The starting design is an antibody Fv that sits against an acidic stretch of its target, the probable UPF0122 protein from Mollicutes. Its CDRs surround a short target loop and the helices on either side.

Target: MKLKNNLLEKTLELSELFKIYKELLTDKQKQYFELYIDEDLSLSEIADEFNISKTAVYDSISKTSKLLFSLETKLHLKQKQDLLISLINKIETNQIDEKQFIKSLKEVIWWKY

Starting design: VH: QVQLVQSGAEVKKPGASVKVSCKASGYNFDTYQDHWVRQAPGQGLEWMGRIFHMGGLIKYAPRLQDRVTMTRDTSTSTVYMELSSLRSEDTAVYYCARIYVSVRLYMEVWGQGTTVTVSS VL: DVVMTQSPLSLPVTLGQPASISCKSSQSLLDDRGNNRLNWFQQRPGQSPRRLIYKASNRDSGVPDRFSGSGSGTDFTLKISRVEAEDVGVYYCMQHIDYPHTFGQGTRLEIK

In silico complex, binder last:
């Protein structure tokens, strides 16, 4: 079903944002989010692990998700990383030359917010 | 490419303990879970518990929770399952299984099994 | 505990013919993400179990495309479109929606 493909893409983005921004999260936020996104535990499994309600787990994960997207909207760290990965691929496959690579790299370094 | 190698077969008396090791080699993925499953002769599979890479998060099957201990040594990439107060019904092949979970990879690898025989 | 019931428990099949194994759970295996927490395993004679299907319908890497999984909620099916000699073994479904994780009784597939 096409909805599952869209959910998978959102989950991938959240996992990547989490890796970038996780040190800005509380220990509890990191723990629940990591179990949900990276360890693929269900809400019920996480709730049982910590003897709390599924609603509390869901609320924490939802709040963390919103925070991660908000951080990316303001800081663009994943976007910058994606551009750097793209540039590395292009230079490695001879799609751009050294001059163009350096120019594009400078645009990432001197990001205009 | 990831392989799980378990310790060798064990013969034990009732009331003893057994500690089975499971050593991982190959991939250097950093997110995974280790599960233990046993199979009595001619029987089906019984889940015993699991331990996360993220230290200390362990879940045991309620039937076994008073007798099973799962630990790990990250420096040697080895996980252990210890079952105490052995009974004859604990005679089984004990398997470790590792689940690598990430959005890019979802892979499960099983050890070769360790036969534990409990006889008087 | 979630009870997993497989049928049939013994499945003799002629080479090249299809095979179908049913697995029913005592409760829904559908999680909060919309995934069914149901795996299928194959255990060939004398070997460790091997996961074939995860989340009800996704084939693991290296699993031949003659294996397929379907179903949702409480009713699940593993199908082999054309049975080969190497498919002999015992097949287990397993739920991981709730602890303890539990397996079905197993279905022994044999070539007749």
């Amino acid at each position: 079903m096409k909805l599952k493909n869209n959910l998978l893409e959102k989950t991938l983005e959240l996992s990547e944002l989490f890796k970038i921004y996780k040190e800005l999260l509380t220990d509890k936020q990191k723990q629940y989010f990591e179990l949900y996104i990276d360890e693929d535990l269900s809400l019920s499994e996480i709730a049982d692990e910590f003897n709390i309600s599924k609603t509390a787990v869901y609320d924490s994960i939802s709040k963390t998700s919103k925070l991660l997207f908000s951080l990316e909207t303001k800081l663009h760290l994943k976007q910058k990383q994606d551009l750097l990965i793209s540039l590395i691929n292009k230079i490695e496959t001879n799609q751009i030359d050294e001059k163009q690579f350096i120019k594009s790299l400078k645009e990432v370094i001197w990001w205009k917010y | 490419q990831v392989q799980l190698v378990q310790s060798g077969a064990e013969v034990k008396k009732p009331g003893a303990s057994v500690k089975v090791s499971c050593k991982a080699s190959g991939y250097n993925f950093d997110t995974y879970q280790d599960h233990w499953v046993r199979q009595a002769p001619g029987q089906g599979l019984e889940w015993m518990g699991r331990i996360f890479h993220m230290g200390g998060l362990i879940k045991y099957a309620p039937r076994l929770q008073d007798r099973v201990t799962m630990t790990r040594d990250t420096s040697t990439s080895t996980v252990y399952m210890e079952l105490s107060s052995l009974r004859s019904e604990d005679t089984a092949v004990y398997y470790c299984a590792r689940i690598y979970v990430s959005v890019r990879l979802y892979m499960e690898v099983w050890g070769q099994g360790t036969t534990v025989t409990v006889s008087s | 505990d979630v009870v997993m019931t497989q049928s049939p428990l013994s499945l003799p099949v002629t080479l090249g013919q299809p095979a179908s194994i049913s697995c029913k759970s005592s409760q829904s295996l559908l999680d909060d993400r919309g995934n069914n927490r149901l795996n299928w395993f194959q255990q060939r004679p004398g070997q460790s179990p091997r996961r074939l299907i995860y989340k009800a319908s996704n084939r693991d890497s290296g699993v031949p495309d003659r294996f397929s999984g379907s179903g949702s909620g409480t009713d699940f099916t593993l199908k082999i479109s054309r049975v080969e000699a190497e498919d002999v073994g015992v097949y287990y479904c397993m739920q991981h929606i709730d602890y303890p994780h539990t397996f079905g009784q197993g279905t022994r597939l044999e070539i007749k």

All structures here are computed models, and every binding outcome is a prediction drawn from them. Binder residues carry H: or L: for the heavy or light chain, target residues have no prefix, and numbering is sequential along each chain.

L:R33, L:R37 and L:K55 gather around D40 in the target loop. On the following helix, H:R50 and H:K59 form salt bridges with E49 and D48. H:F52 rests against L35, E39 and L41, while CDR-H3 reaches toward L12 and E16. Each variant is compared with the parent, meaning the best design so far.

## Variant 1: H:Q33H + H:K59R + L:H101R

Predicted binding is about the same with H:Q33H + H:K59R + L:H101R. L:R101 gains a salt bridge to E45, but L:Y99 lets go of that residue. H:R59 trades D48 for E49, and H:H33 bonds to the E39 side chain but not its backbone. These exchanges may cancel out.

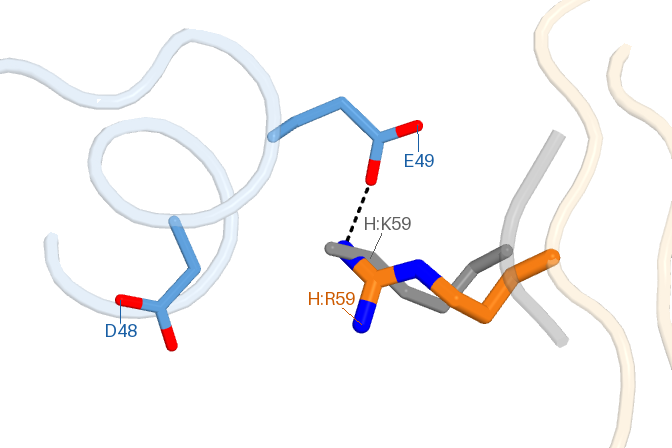
H:K59R near D48 and E49, with the old side chain in gray, the new one in orange and target residues in blue. These views use one predicted model apiece and draw its polar contacts as dashes; some don't hold up in repeat predictions, and the text doesn't count them.

## Variant 2: H:K59R + H:V101Y

H:K59R + H:V101Y leaves predicted affinity essentially unchanged. The arginine bridges to E49 as well as D48, while the tyrosine lies against E39 and D40 just as valine did. Elsewhere, L:R37 loses contact with S42. The starting design remains the parent.

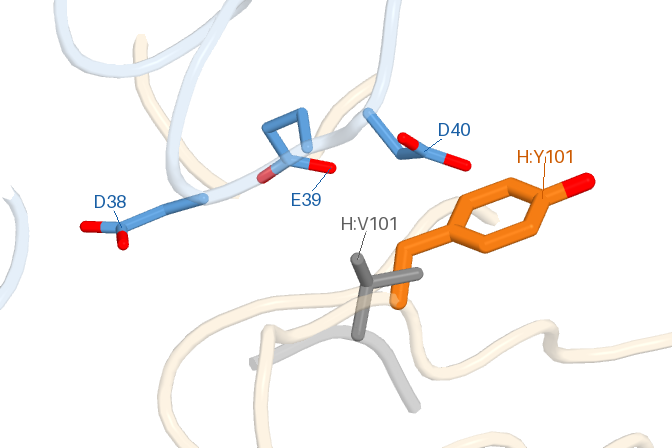
H:V101Y beside D38, E39 and D40.

## Variant 3: H:N28T + H:M54K + H:G55Q

H:N28T + H:M54K + H:G55Q gives a predicted gain and becomes the parent. In CDR-H2, a methionine that only grazed the target gives way to a lysine that leans on E34 and pairs with D38. Glutamine adds a side chain where glycine had none, hydrogen bonding to E34 and touching L35 and E39.

Positive charge and hydrogen bond donors suit this acidic helix, and apparently outweigh a lost bond from L:Y99 to E45. Neither H:N28 nor H:T28 makes lasting contact, so the CDR-H2 pair is the likelier cause, though no substitution is isolated.

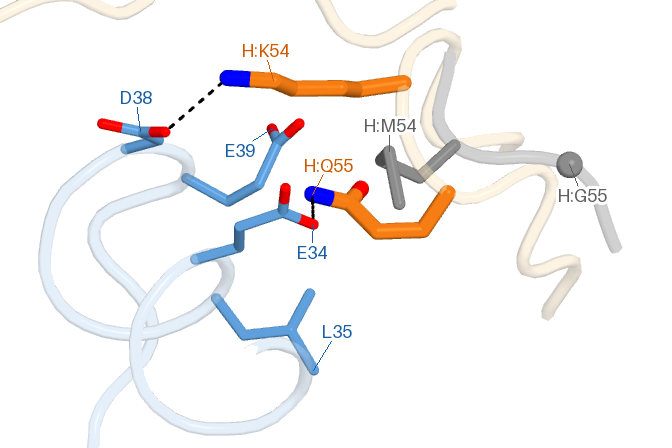
H:M54K + H:G55Q with E34, L35, D38 and E39.

## Variant 4: H:R104Y

H:R104Y is level with the parent by the score. In CDR-H3, the salt bridge to E16 becomes a hydrogen bond, and the new ring settles against L12. Nonpolar contact may make up for the lost charge pair.

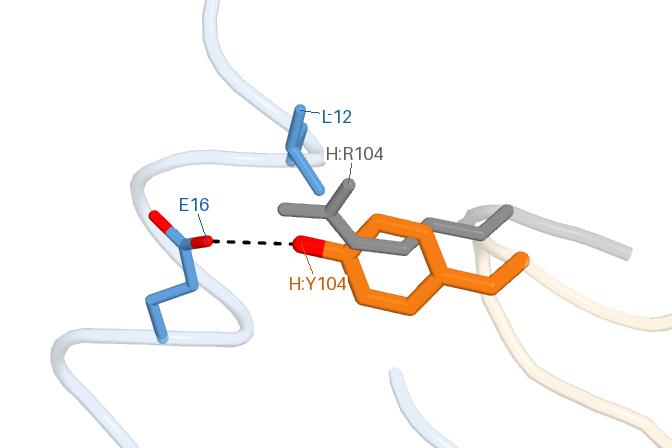
H:R104Y next to L12 and E16.

## Variant 5: H:K54R + L:R33K

With H:K54R + L:R33K, predicted affinity holds steady. H:R54 pairs with E34 instead of D38 and lies near the like charge of K22. L:K33 preserves the salt bridge to D40 and the bonds to the Y36 and L41 backbones. Both sites seem to accept either basic residue.

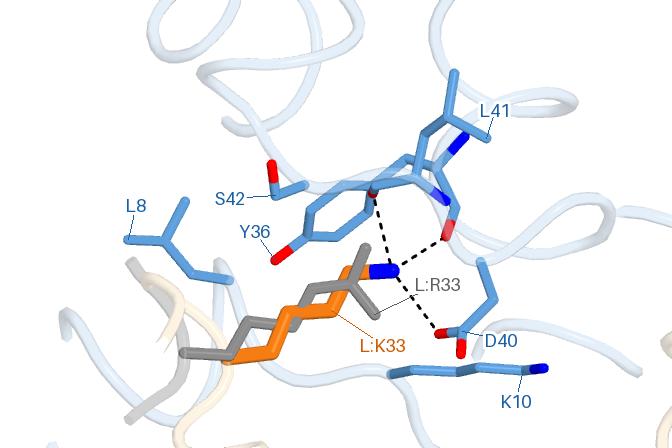
L:R33K among target residues including Y36, D40 and L41.

## Variant 6: L:R33K + L:H96Y

L:R33K + L:H96Y makes little difference to predicted binding. This time the lysine keeps Y36 and D40, drops the L41 backbone bond and picks up contact with L8. In CDR-L3, tyrosine only brushes E45, as histidine did.

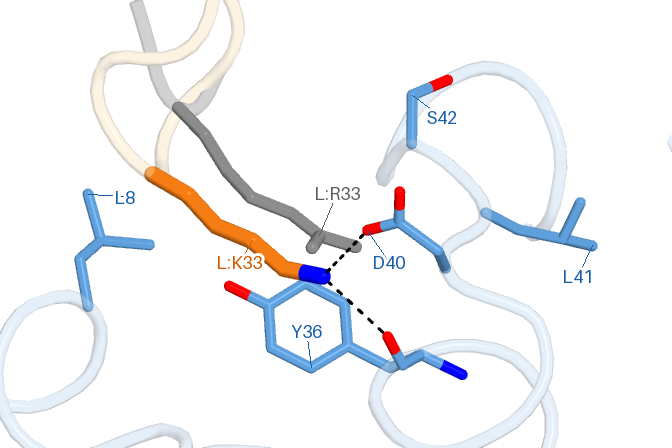
L:R33K with L8, Y36, D40, L41 and S42.

## Variant 7: L:D98V

Predicted affinity increases with L:D98V, which is carried forward. The CDR-L3 aspartate had no stable contact, and valine only skims S44 and E45, while H:K59 gains a bond to the D48 backbone. With so little direct contact, a plausible reason is the removal of a negative charge near an acidic surface.

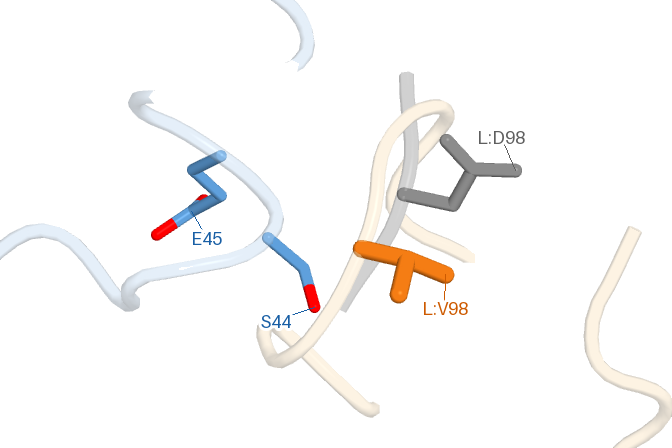
L:D98V near S44 and E45.

## Variant 8: H:K54N + L:G34W

H:K54N + L:G34W brings a predicted loss. In the parent, H:K54 bridges to both E34 and D38, whereas neutral asparagine offers only a hydrogen bond to E34. Its neighbor H:Q55 shifts from E39 to Q31, and the tryptophan reaches M1 where glycine touched nothing. The missing charge is a likely cause, though the bulky tryptophan may contribute.

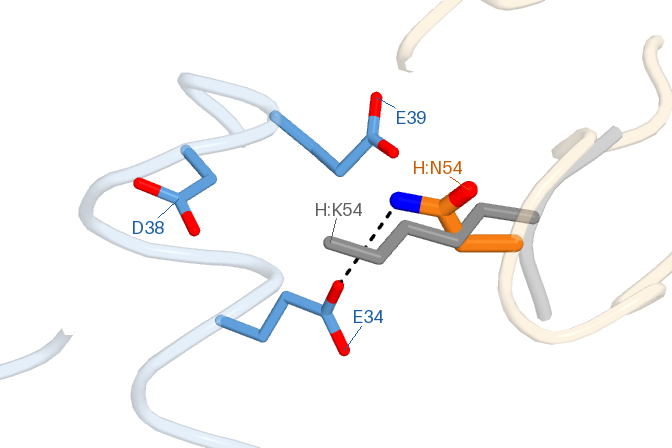
H:K54N beside E34, D38 and E39.

## Variant 9: H:M107I + L:I97V + L:Y99S

The combination H:M107I + L:I97V + L:Y99S is inferior by the score. Small serine gives up the tyrosine's contacts with E45 and D48, and the bond from the L:I97 backbone to S42 disappears. H:Q55 and H:K59 also shed contacts. Neither H:M107 nor H:I107 engages the target, so a looser CDR-L3 is the simplest reading.

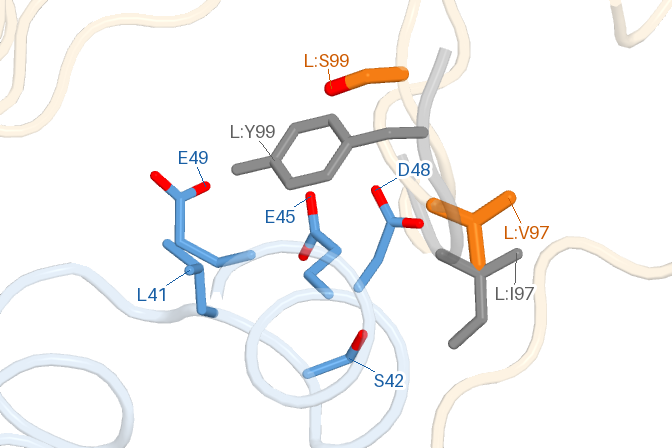
L:I97V + L:Y99S with target residues including S42, E45 and D48.

## Variant 10: L:R33K + L:I97V

Predicted binding is weaker with L:R33K + L:I97V. The valine keeps the backbone bond to S42, and although the lysine loses its bond to L41, that was tolerated in variant 6. The contacts therefore leave the result unexplained. L:I97V has now appeared in two predicted losses, which makes it suspect without isolating it.

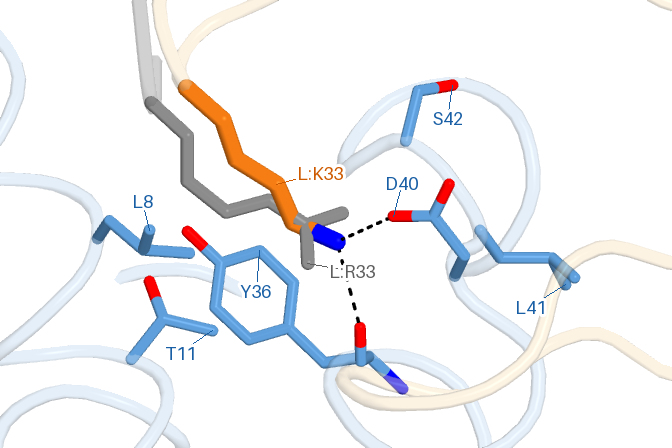
L:R33K with nearby residues including T11, Y36, D40 and L41.

## Variant 11: L:R37S

L:R37S produces a large predicted loss. This CDR-L1 arginine forms salt bridges with D40 and E45, bonds to the D40 backbone and lies against S42. Short, uncharged serine does none of this, and CDR-L3 contacts with S42, E45 and D48 vanish too. The arginine appears to anchor the target loop and support the surrounding interface.

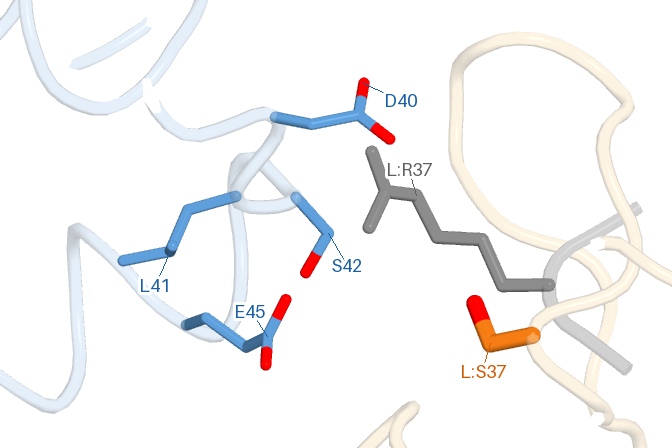
L:R37S facing D40, L41, S42 and E45.

## Variant 12: L:R37Y + L:I97L

Predicted affinity decreases with L:R37Y + L:I97L. Tyrosine still touches S42 but cannot replace the salt bridges, while leucine retains the backbone bond to S42. The predicted loss is milder than with serine, perhaps because the ring fills some of the arginine's space.

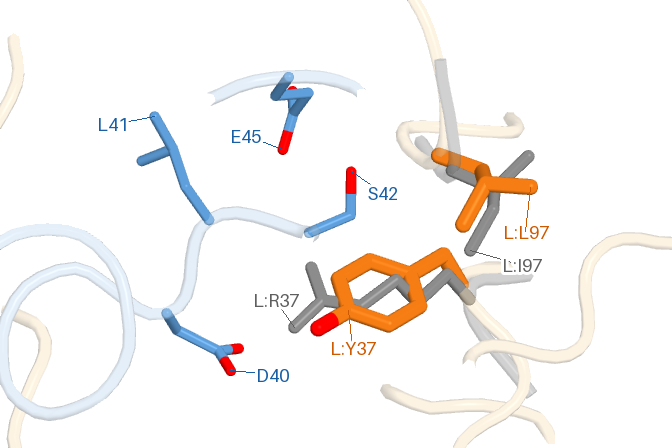
L:R37Y + L:I97L around D40, L41, S42 and E45.

## Variant 13: H:R50K + L:D31I

With H:R50K + L:D31I, predicted binding is far weaker. The shorter lysine loses the salt bridge to E49 despite keeping the charge. Isoleucine meets S42 where aspartate had no stable contact, and the binder shifts on the target, with H:K54, H:Q55 and H:K59 each losing an interaction. Either substitution could drive that shift.

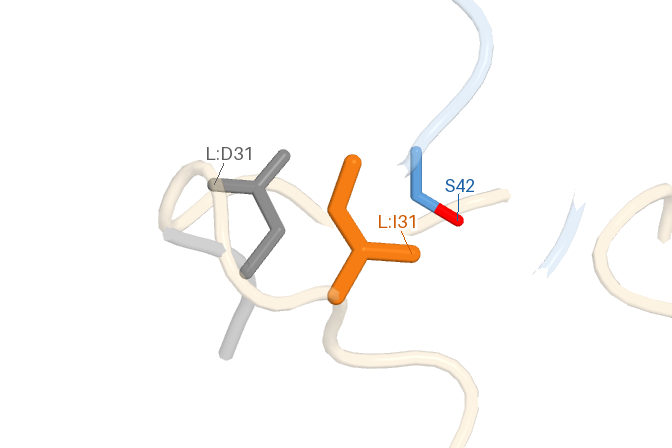
L:D31I next to S42.

## Variant 14: H:F52L + L:D32S

H:F52L + L:D32S is superior by the score and becomes the parent. Leucine stays against E39 and L41 but gives up L35. Serine keeps the hydrogen bond to Y36 and the contact with L43. No new contact explains the predicted gain. Removing another negative charge may help, as with L:D98V, but the smaller leucine could also matter.

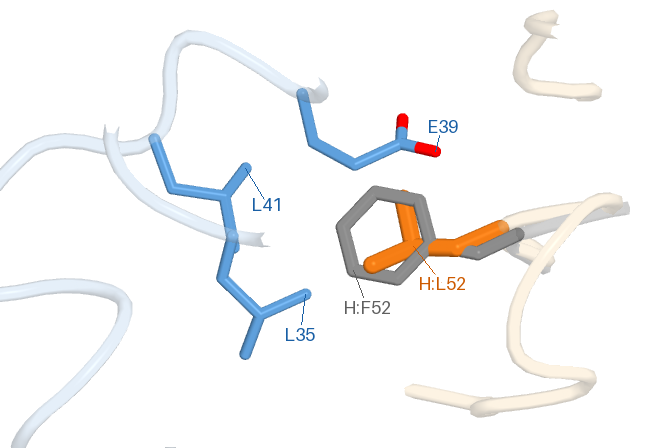
H:F52L with L35, E39 and L41.

## Variant 15: L:S32F + L:Y99H

L:S32F + L:Y99H roughly ties with the parent in predicted affinity. Phenylalanine exchanges the Y36 hydrogen bond for nonpolar contact with Y36, L43 and Y58. Histidine hydrogen bonds to E45 and D48, the residues tyrosine rested against. Unlike serine in variant 9, it keeps this position engaged.

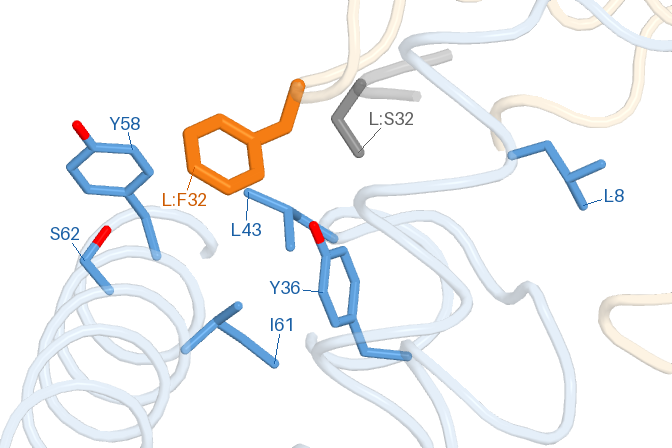
L:S32F among target residues including Y36, L43 and Y58.

## Variant 16: H:T31R

H:T31R has no clear effect on predicted binding, so the parent stands. In CDR-H1, arginine lies along D38 and E39, which threonine only grazed, but forms no salt bridge. H:L52 and H:K54 lose some packing, possibly offsetting any benefit.

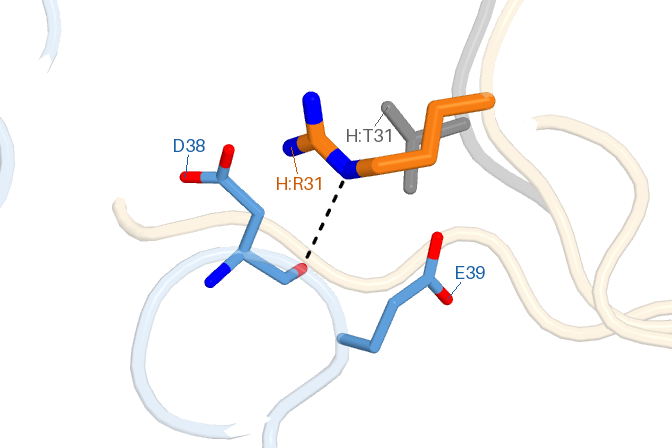
H:T31R beside D38 and E39.

## The best design

Variant 14 is the best overall, with far stronger predicted binding than the starting design and a confidently modeled interface. It carries H:N28T + H:F52L + H:M54K + H:G55Q + L:D32S + L:D98V.

Final design: VH: QVQLVQSGAEVKKPGASVKVSCKASGYTFDTYQDHWVRQAPGQGLEWMGRILHKQGLIKYAPRLQDRVTMTRDTSTSTVYMELSSLRSEDTAVYYCARIYVSVRLYMEVWGQGTTVTVSS VL: DVVMTQSPLSLPVTLGQPASISCKSSQSLLDSRGNNRLNWFQQRPGQSPRRLIYKASNRDSGVPDRFSGSGSGTDFTLKISRVEAEDVGVYYCMQHIVYPHTFGQGTRLEIK

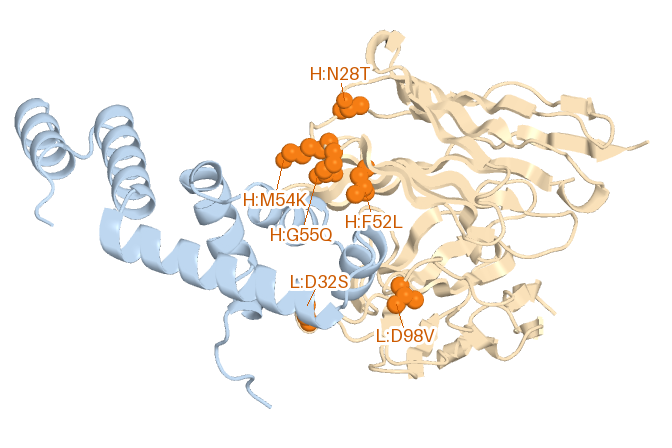
The final complex, with the target in pale blue, the binder in pale orange and side chains that differ from the start as orange spheres.

## What this target wants

The predictions favor well-placed positive charges along the acidic stretch from E34 to E49. The clearest case is L:R37, which spans D40 and E45. H:R50 pairs with E49 and is safest left as arginine, while either lysine or arginine appears acceptable at H:54, H:59 and L:33.

Around these charges, the models favor hydrogen bonding side chains at H:33 and H:55, a nonpolar one at H:52 against L41, isoleucine at L:97, and a ring at L:99 that reaches E45 and D48. Neutral residues are preferred over aspartate at L:98 and possibly L:32.

The predictions argue against replacing L:R37 and, less directly, against neutralizing H:K54, shrinking L:I97 or L:Y99, or putting a nonpolar side chain at L:31. Simply adding arginines or larger rings brings no predicted gain.